# Fitting a nanobody to the loops of an S9 peptidase

How can a binder grip a surface where greasy side chains lie among charges and exposed backbone? Covering nonpolar groups is generally favorable, but a polar group stripped of water needs a new partner. That is the problem posed by this loop-rich site on a Bacillota protein containing a peptidase S9 prolyl oligopeptidase catalytic domain. All structures and binding effects here are computed estimates, untested by experiment.

Target sequence: MGWSVFQYENNFISTTREEANGIPFLKFRPKGYEGALPTVIFYHGWHSSKEFIRFNAMTIATFGYQIIVPDALHHGERDVIDYDNPGTIEKYLWKIILQSIRESRQFIDTIVNHHEADATRLGIMGSSMGAITAGGILVENPDVKCLIGLNGTFAWQEAIKRKYMPEPSEVDKELIRCYDPLNNRDKIKEKAILILHGVGDTSVPIETQRLFYNEVRPLYIKKPSNIQLIEVSNINHKITMGMMEDAVTWLKEHL

Starting nanobody (VHH), 119 residues: QVQLVESGGGVVQPGRSLRLSCAASGFTFNWSSMGWYRQAPGKQRELVAYISSSGSEIRYADSVKGRFTISRDNSKNTMYLQMNSLKPEDTAVYYCARKYQKSDRADYWGQGTQVTVSS

Predicted starting complex, target first:
């Protein structure tokens, strides 16, 4: 278990470890609230786990949201791999992202049916690898209302071409093309999409999120404010408190 | 596939400076930890400096602390080693390497660039 704050539950937010369909997750829920809540599923980054983003999840939960934080394949409690080996990211990154997308329909169904999530107020968010994952989950799951991406990319093939992301295996290339949010504009237009990105991000450079935003925002004819890119000056690959404030503001408006 | 190409070596007098460059290709540089190693004649190759993928974690061998500075520019797929106050003991072939994060191991190496410090 290592270092854990689950023993320090506060007066307002309950935190429980749960499991659904073999997927371990943390559930953050406002105390004293019965019935279905608006719910956000929050995907963590590479070499992270459900525990590493617990304070970000807890912060959002204080505003009346249930937050579900699953472990990605090969992270946390799911058959952890050798992250010390420099070849691991090329071998596994895309397989892990695609696995989360493949399992997402059943996972979301379980959350709605068994964890008191309001099926009409579902959001997906993520950081880094988790943001890329969240983009693909939006494409796969039409009932999701809202997407928040932190320091990721929604133009996957372009990011691969620019060498921002590892080259996928040949087997995975077709699925990547199919789930690339930029290739699915018709499926994602009119969804509430917030993009938060550090301008100085040298791990996932901002340029492909700028590309995605510029290509997709013209499709938001009825509600142009349903897509927004917020560029955070002087920030590299990090989640800031300001980004959390922007995320909560977005959820209040669109979820 | 993985290619690491060092440049900037040469012959200099003690107390002078050199700047080494390493051009990287064939892998995702901005997600990779990198290192500079050196090998003096008759000696084992040793880690000189380490830099994490984002540049946020940096480590140096004790023999070069305060004199050498490692850096990277992920937009150019390039790593650097600024070597100040050079000593004859710094004479070695310097290698760019894709580094394991925790151990002193590396899985890919450049061809090396010679640095010679002599009067």
């Amino acid at each position: 278990m290592g270092w854990s704050v689950f023993q320090y539950e506060n007066n307002f937010i309950s935190t429980t470890r749960e499991e659904a369909n073999g997927i371990p997750f943390l559930k953050f829920r406002p105390k004293g609230y019965e019935g279905a809540l608006p719910t956000v599923i929050f995907y963590h980054g590479w070499h992270s786990s459900k525990e590493f983003i617990r304070f970000n999840a807890m912060t959002i939960a204080t505003f009346g949201y249930q937050i579900i934080v699953p472990d990605a394949l090969h992270h946390g409690e799911r058959d952890v791999i050798d992250y010390d080996n420099p070849g691991t990211i090329e071998k596994y990154l895309w397989k892990i992202i695609l696995q989360s997308i493949r399992e997402s329909r059943q996972f979301i169904d379980t959350i709605v049916n068994h964890h008191e999530a309001d099926a009409t107020r579902l959001g997906i968010m993520g950081s880094s690898m988790g943001a890329i994952t969240a983009g693909g989950i939006l494409v796969e799951n039409p009932d999701v209302k809202c997407l928040i991406g932190l320091n990721g990319t929604f133009a996957w093939q372009e990011a691969i071409k620019r060498k921002y992301m590892p080259e996928p295996s040949e087997v995975d290339k077709e699925l990547i093309r199919c789930y690339d949010p930029l290739n699915n504009r018709d499926k994602i237009k009119e969804k509430a999409i917030l993009i938060l990105h550090g301008v100085g991000d040298t791990s996932v450079p901002i340029e492909t999120q700028r590309l995605f935003y510029n290509e997709v925002r013209p499709l938001y004819i009825k509600k142009p404010s349903n897509i927004q890119l917020i560029e955070v000056s002087n920030i590299n690959h990090k989640i800031t408190m300001g980004m959390m404030e922007d995320a909560v503001t977005w959820l209040k408006e669109h979820l | 596939q993985v290619q690491l190409v060092e440049s900037g070596g040469g012959v200099v007098q003690p107390g002078r400076s050199l700047r080494l460059s390493c051009a990287a290709s064939g892998f995702t540089f901005n997600w990779s930890s990198m290192g500079w190693y050196r090998q003096a004649p008759g000696k084992q190759r040793e880690l000189v400096a380490y830099i994490s993928s984002s540049g946020s974690e940096i480590r140096y061998a004790d023999s070069v602390k305060g004199r050498f500075t490692i850096s990277r520019d992920n937009s150019k797929n390039t790593m650097y080693l600024q070597m100040n106050s050079l000593k004859p003991e710094d004479t070695a072939v310097y290698y760019c390497a894709r580094k394991y994060q925790k151990s002193d191991r590396a899985d890919y190496w450049g061809q090396g660039t010679q640095v010679t410090v002599s009067s």

Numbering runs sequentially along each chain and follows no antibody scheme. Each step makes one or more swaps in the binder and is compared with the parent sequence, the best design so far.

## Step 1: Gln101Tyr

What happens to binding with Gln101Tyr in CDR3? It is predicted to go down. Tyr101 keeps the backbone-to-backbone hydrogen bond with target Asp84 and rests against target His47, but further backbone bonds to Asp84 from binder positions 101 and 102 disappear. Accommodating the ring may disturb the loop.

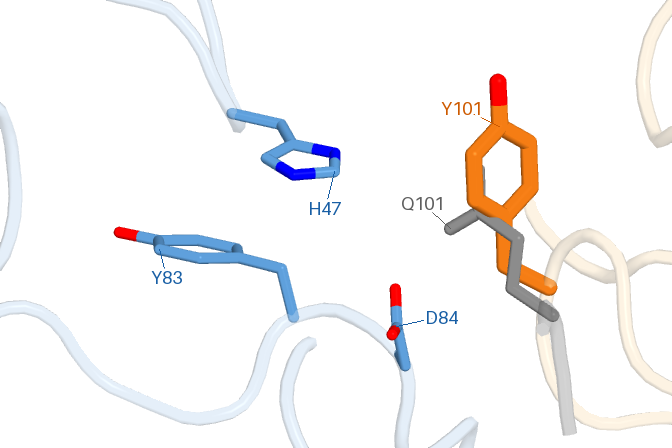
Gln101Tyr near target His47 and Asp84, with the old side chain gray, the new one orange and target residues blue. Dashes in these pictures mark polar contacts in a single prediction; only those that persist from model to model count as bonds in the text.

## Step 2: Asp107His

Does Asp107His in CDR3 help or harm? It harms predicted binding badly. Binder Asp107 lies against target Pro86, whereas the variant cannot be placed reliably on the target. The lost charge or the bulkier ring could be responsible.

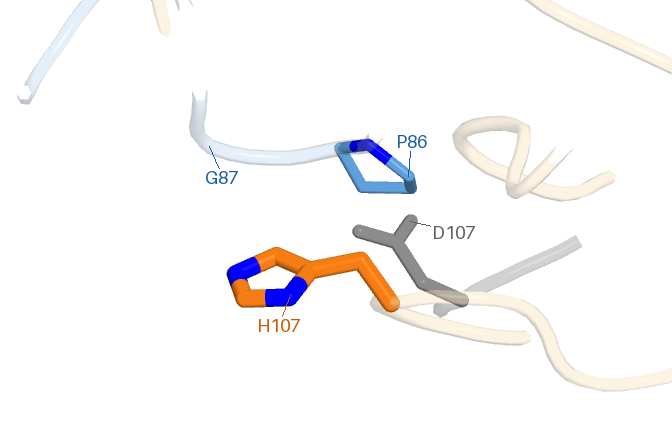
Asp107His beside target Pro86 and Gly87.

## Step 3: Asn30Phe

Is Asn30Phe in CDR1 a neutral change? No, it is predicted to be highly detrimental. Binder Asn30 only grazes the target loops around Tyr164 and Ser203, yet phenylalanine leaves no dependable model of the complex. A lightly engaged position may still have little room for a ring.

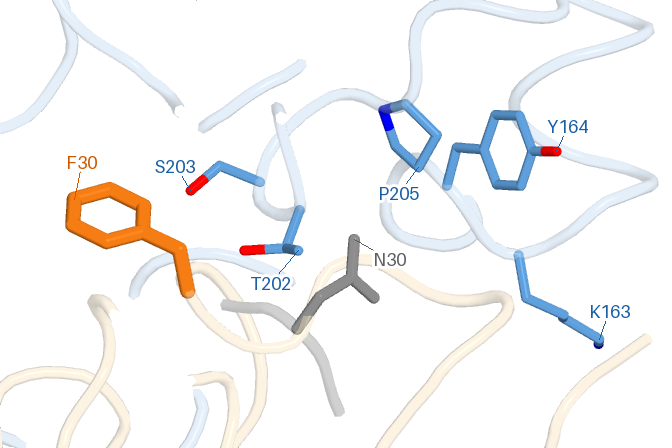
Asn30Phe among target Lys163, Tyr164, Thr202, Ser203 and Pro205.

## Step 4: Thr28Met

Is binding lost, gained or preserved with Thr28Met in CDR1? Modeled binding declines sharply. Binder Thr28 sits against target Met165 and Pro166, but with methionine the docking becomes uncertain. A long, flexible chain may be a poor substitute for threonine's short branch and hydroxyl.

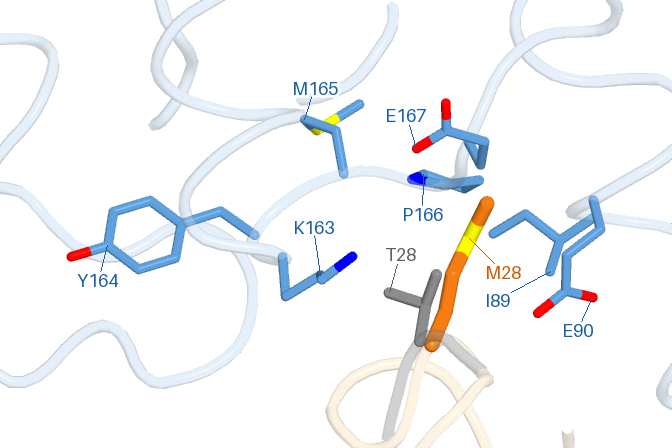
Thr28Met overlaid on the parent's pose, near target Glu90, Met165 and Pro166.

## Step 5: Asn30Tyr/Asp107Glu

Would Asn30Tyr/Asp107Glu be expected to raise or lower binding? Lower it, by a wide margin. In the parent sequence, Asn30 skims two target loops and Asp107 meets target Pro86. Both replacements are larger, but without a trustworthy complex the damage cannot be assigned to either.

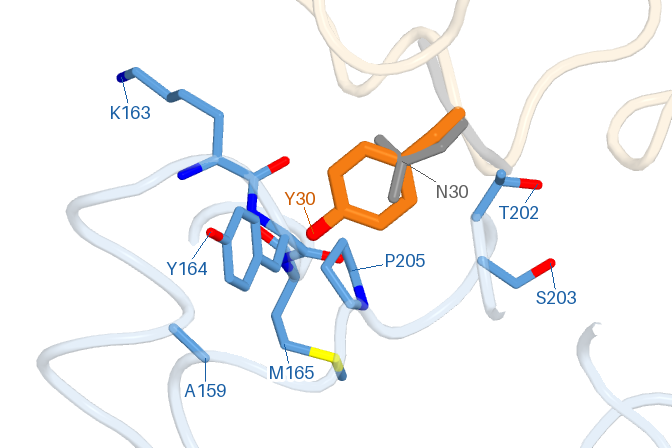
Asn30Tyr overlaid on the parent's pose, near target Tyr164 and Ser203.

## Step 6: Ser56Asp

Does Ser56Asp in CDR2 make a better, worse or equivalent binder? A better one, by prediction. Binder Ser56 has no lasting contact, while aspartate forms a salt bridge with target Lys238. That charge pairing plausibly explains the gain, and Ser56Asp joins the parent sequence.

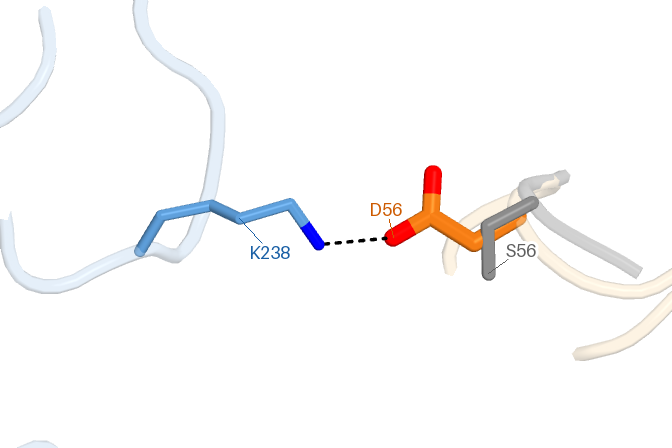
Ser56Asp with target Lys238.

## Step 7: Gln101Arg

What does Gln101Arg do to binding? Predicted binding stays about level, so the swap is not kept. Arginine preserves both hydrogen bonds to target Asp84, which use the binder's backbone. Elsewhere, target Glu90 gains a salt bridge with binder Arg98 and loses a hydrogen bond with binder Thr28, changes that may offset each other.

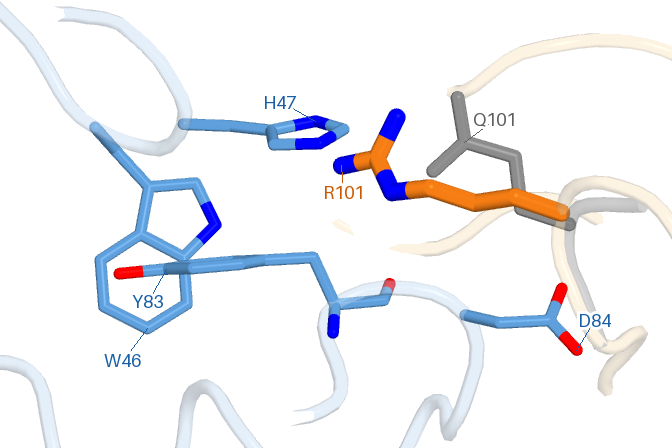
Gln101Arg near target Trp46, His47, Tyr83 and Asp84.

## Step 8: Asn30Phe

With Asp56 in the binder, does Asn30Phe help or harm? It severely harms computed binding. Binder Asn30 now rests against target Ser203, and the variant again finds no convincing placement. The added salt bridge apparently cannot compensate.

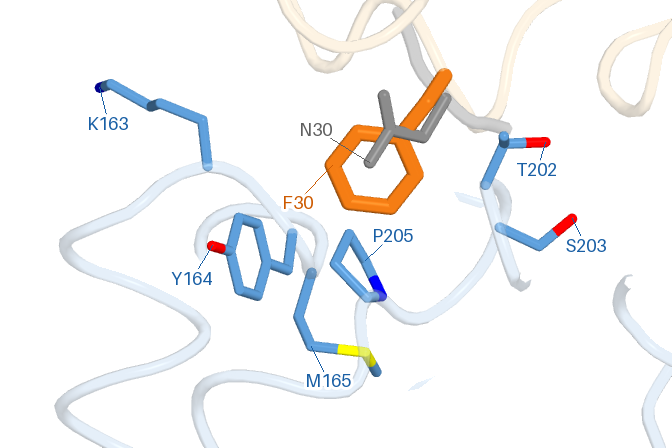
Asn30Phe overlaid on the parent's pose, near target Tyr164, Thr202 and Ser203.

## Step 9: Phe27Lys/Asp107Phe

Is Phe27Lys/Asp107Phe neutral for binding? No, the predicted loss is large. Binder Phe27 in CDR1 brushes target Glu90, so lysine might seem a natural partner, but no reliable complex emerges to show such a pairing. Binder Asp107, next to target Pro86, is replaced too, and either swap could be at fault.

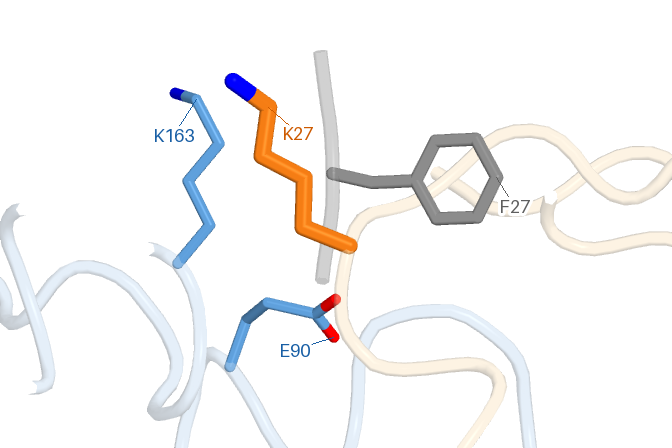
Phe27Lys with target Glu90 and Lys163.

## Step 10: Asn30Phe/Gln101Arg

Is binding gained, preserved or lost with Asn30Phe/Gln101Arg? Much of it is predicted to be lost. The model is too uncertain to show what becomes of the contacts with target Ser203 and Asp84. Steps 7 and 8 test each swap alone on this parent sequence and point to the phenylalanine.

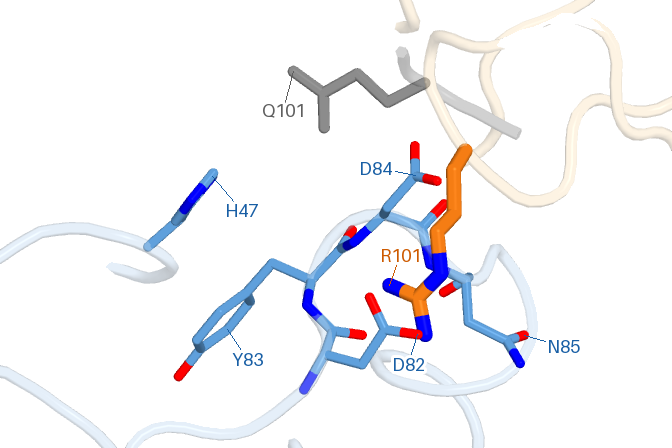
Gln101Arg overlaid on the parent's pose, near target His47 and Asp84.

## Step 11: Phe27Ile

Should Phe27Ile raise or lower binding? It is expected to raise it, and the swap is carried forward. Both side chains make only glancing contact with target Glu90. However, binder Asn30 gains a hydrogen bond to the backbone of target Ser203, and binder Arg98 gains a salt bridge with Glu90. The smaller hydrophobic residue may act indirectly, letting the binder's loops settle.

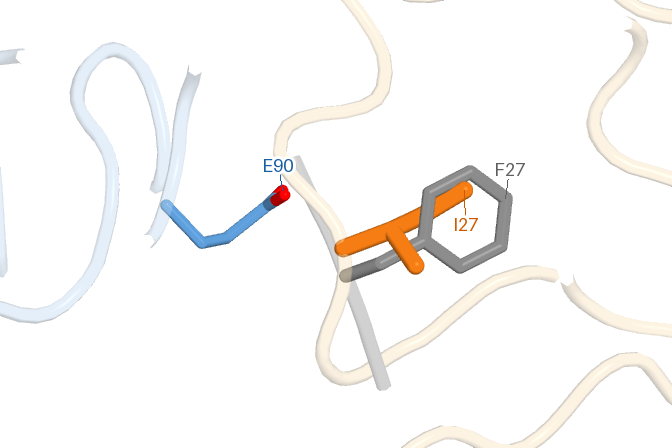
Phe27Ile beside target Glu90.

## Step 12: Gln101Arg

With Ile27 in the binder, is Gln101Arg better, worse or equivalent? About equivalent in predicted binding, so the parent sequence stands. Arginine keeps the backbone pairing with target Asp84 and trades the second hydrogen bond for close contact with that residue.

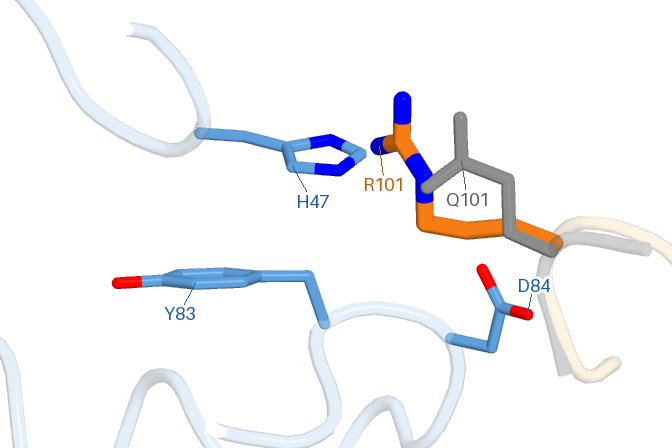
Gln101Arg near target His47, Tyr83 and Asp84.

## Step 13: Lys102Arg

What happens to binding with Lys102Arg in CDR3? It is predicted to stay put, and lysine remains. Arginine gives up some contact with target Asp84 but retains the positive charge and the hydrogen bond from the binder's backbone, which may be all this position needs.

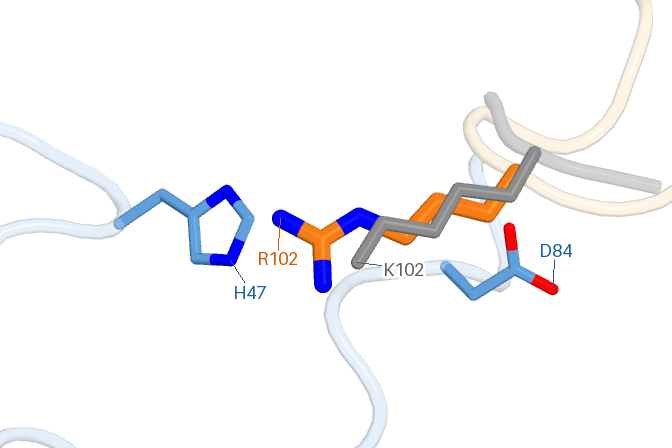
Lys102Arg with target His47 and Asp84.

## Step 14: Thr28Phe/Tyr100Arg

Does Thr28Phe/Tyr100Arg help or harm? It harms predicted binding, despite several new contacts. Binder Phe28 reaches target Ile89 and Tyr164 but lacks threonine's side-chain hydrogen bond to target Glu90. In CDR3, Arg100 forms a salt bridge with target Asp82 and a hydrogen bond with target Asn85, while giving up tyrosine's contact with target Pro86.

Binder Asn30 and Trp31 also lose hydrogen bonds to the target backbone at Ser203 and Tyr164, respectively. These losses may outweigh the gains, though neither swap is tested alone.

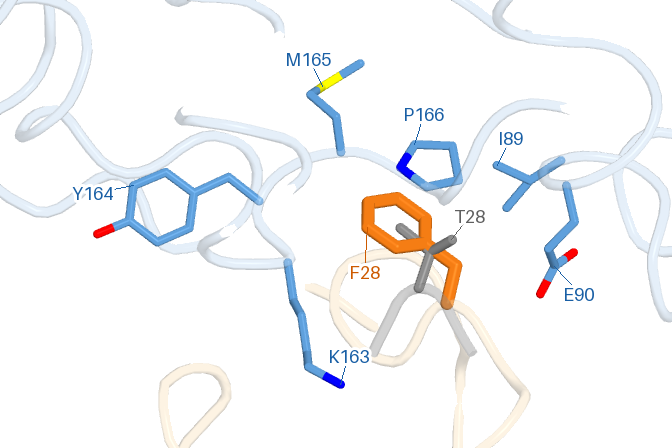
Thr28Phe among target Ile89, Glu90, Tyr164, Met165 and Pro166.

## Step 15: Ser33Tyr/Gln101Arg

Is Ser33Tyr/Gln101Arg a neutral change? No, it is predicted to be beneficial, and both swaps enter the parent sequence. Binder Arg101 keeps both hydrogen bonds to target Asp84 and now nestles against that residue and target His47. Position 33 in CDR1 has no persistent target contact before or after.

Because Gln101Arg alone is neutral in step 12, the tyrosine seems to matter, by itself or together with the arginine. The contacts do not show how.

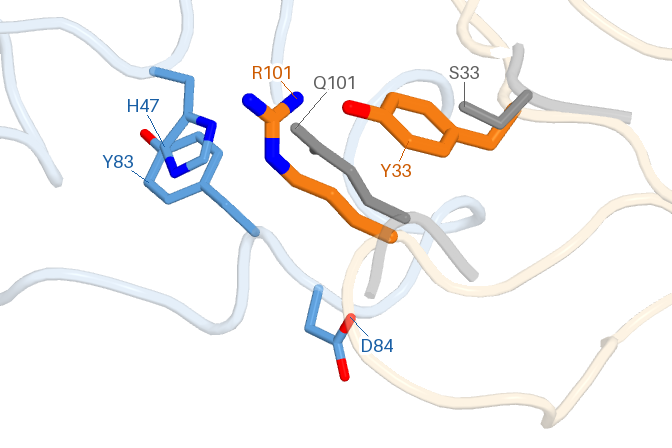
Ser33Tyr/Gln101Arg with target His47, Tyr83 and Asp84.

## Step 16: Thr28Val/Asn30Ser

Is binding preserved, lost or gained with Thr28Val/Asn30Ser? Computed binding declines. Valine resembles threonine in shape but has no hydroxyl. It still touches target Pro166, but loses contact with target Ile89 and the hydrogen bonds to target Glu90.

The shorter Ser30 bonds to the target backbone at Ser203 but no longer at Thr202, and binder Trp31 loses its bond to target Tyr164. A thinner polar network probably explains the decline, with each swap's share unknown.

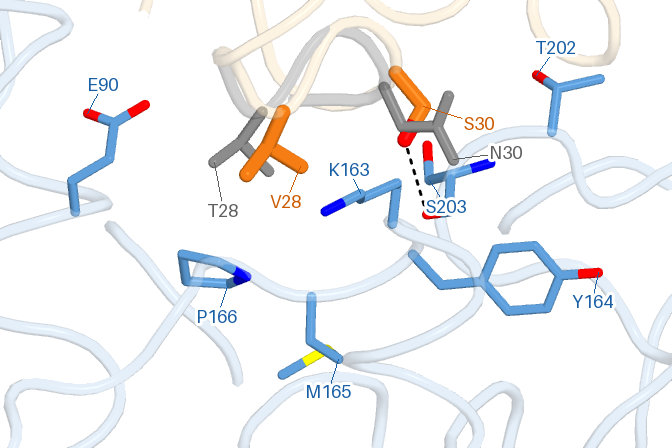
Thr28Val/Asn30Ser near target Glu90, Pro166, Thr202 and Ser203.

## Step 17: Arg101Lys

Would Arg101Lys be expected to raise or lower binding? Neither to any clear degree, so arginine stays. Lys101 retains a hydrogen bond from its backbone to target Asp84, but loses the backbone-to-backbone bond and the close fit against target His47 and Asp84. Those contacts seem dispensable in this setting.

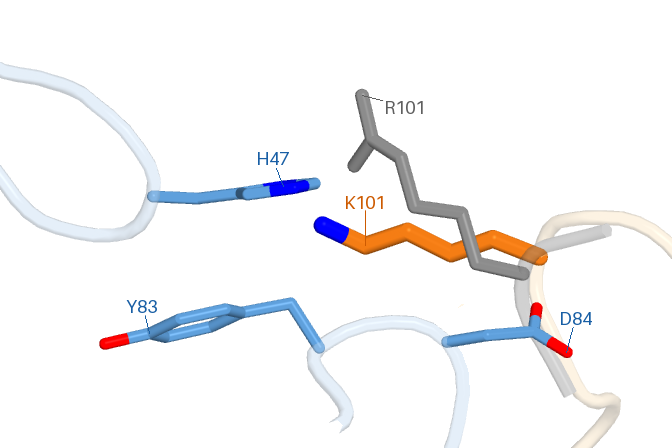
Arg101Lys near target His47, Tyr83 and Asp84.

## The resulting design

Which design comes out best? The one from step 15, carrying Phe27Ile/Ser33Tyr/Ser56Asp/Gln101Arg. It is predicted to bind far better than the start, and its interface is modeled with confidence.

Final sequence: QVQLVESGGGVVQPGRSLRLSCAASGITFNWSYMGWYRQAPGKQRELVAYISSSGDEIRYADSVKGRFTISRDNSKNTMYLQMNSLKPEDTAVYYCARKYRKSDRADYWGQGTQVTVSS

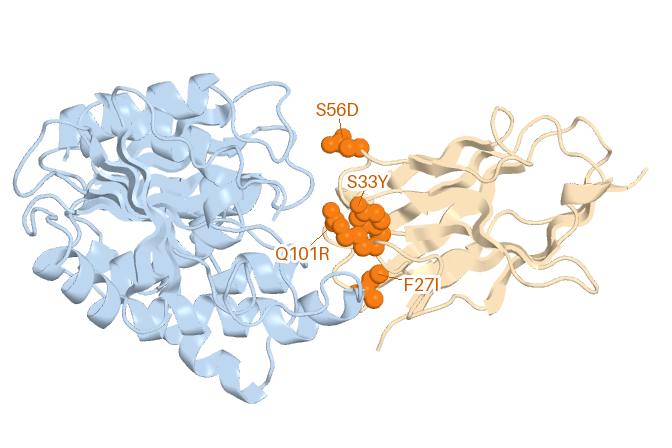
The final complex, with the target pale blue, the binder pale orange and side chains that differ from the start as orange spheres.

## What does this target want from a binder?

In CDR1, the predictions favor small polar residues beside a large hydrophobic one. Binder Thr28 hydrogen bonds to target Glu90, and binder Asn30 to the target backbone at Thr202 and Ser203. Binder Trp31, never varied, lies against target Trp46, Ile89 and Leu93. Isoleucine at binder position 27 and tyrosine at 33, the latter tested only with Arg101, appear to help indirectly.

Around this patch, the favored models pair opposite charges: binder Asp56 with target Lys238, and binder Arg98 with target Glu90. Framework Asn74 adds a hydrogen bond to target Thr202. Binder Tyr100 and Asp107 cover target Pro86, while binder positions 101 and 102 hold target Asp84 through their backbones and accept either lysine or arginine.

The predictions argue against aromatic rings at binder position 30, methionine at 28, tyrosine at 101 and histidine at 107. Every variant that replaces Thr28, Asn30 or Asp107 fares worse, alone or in combination, so the models favor keeping these compact polar residues over trading them for more bulk or hydrophobic surface.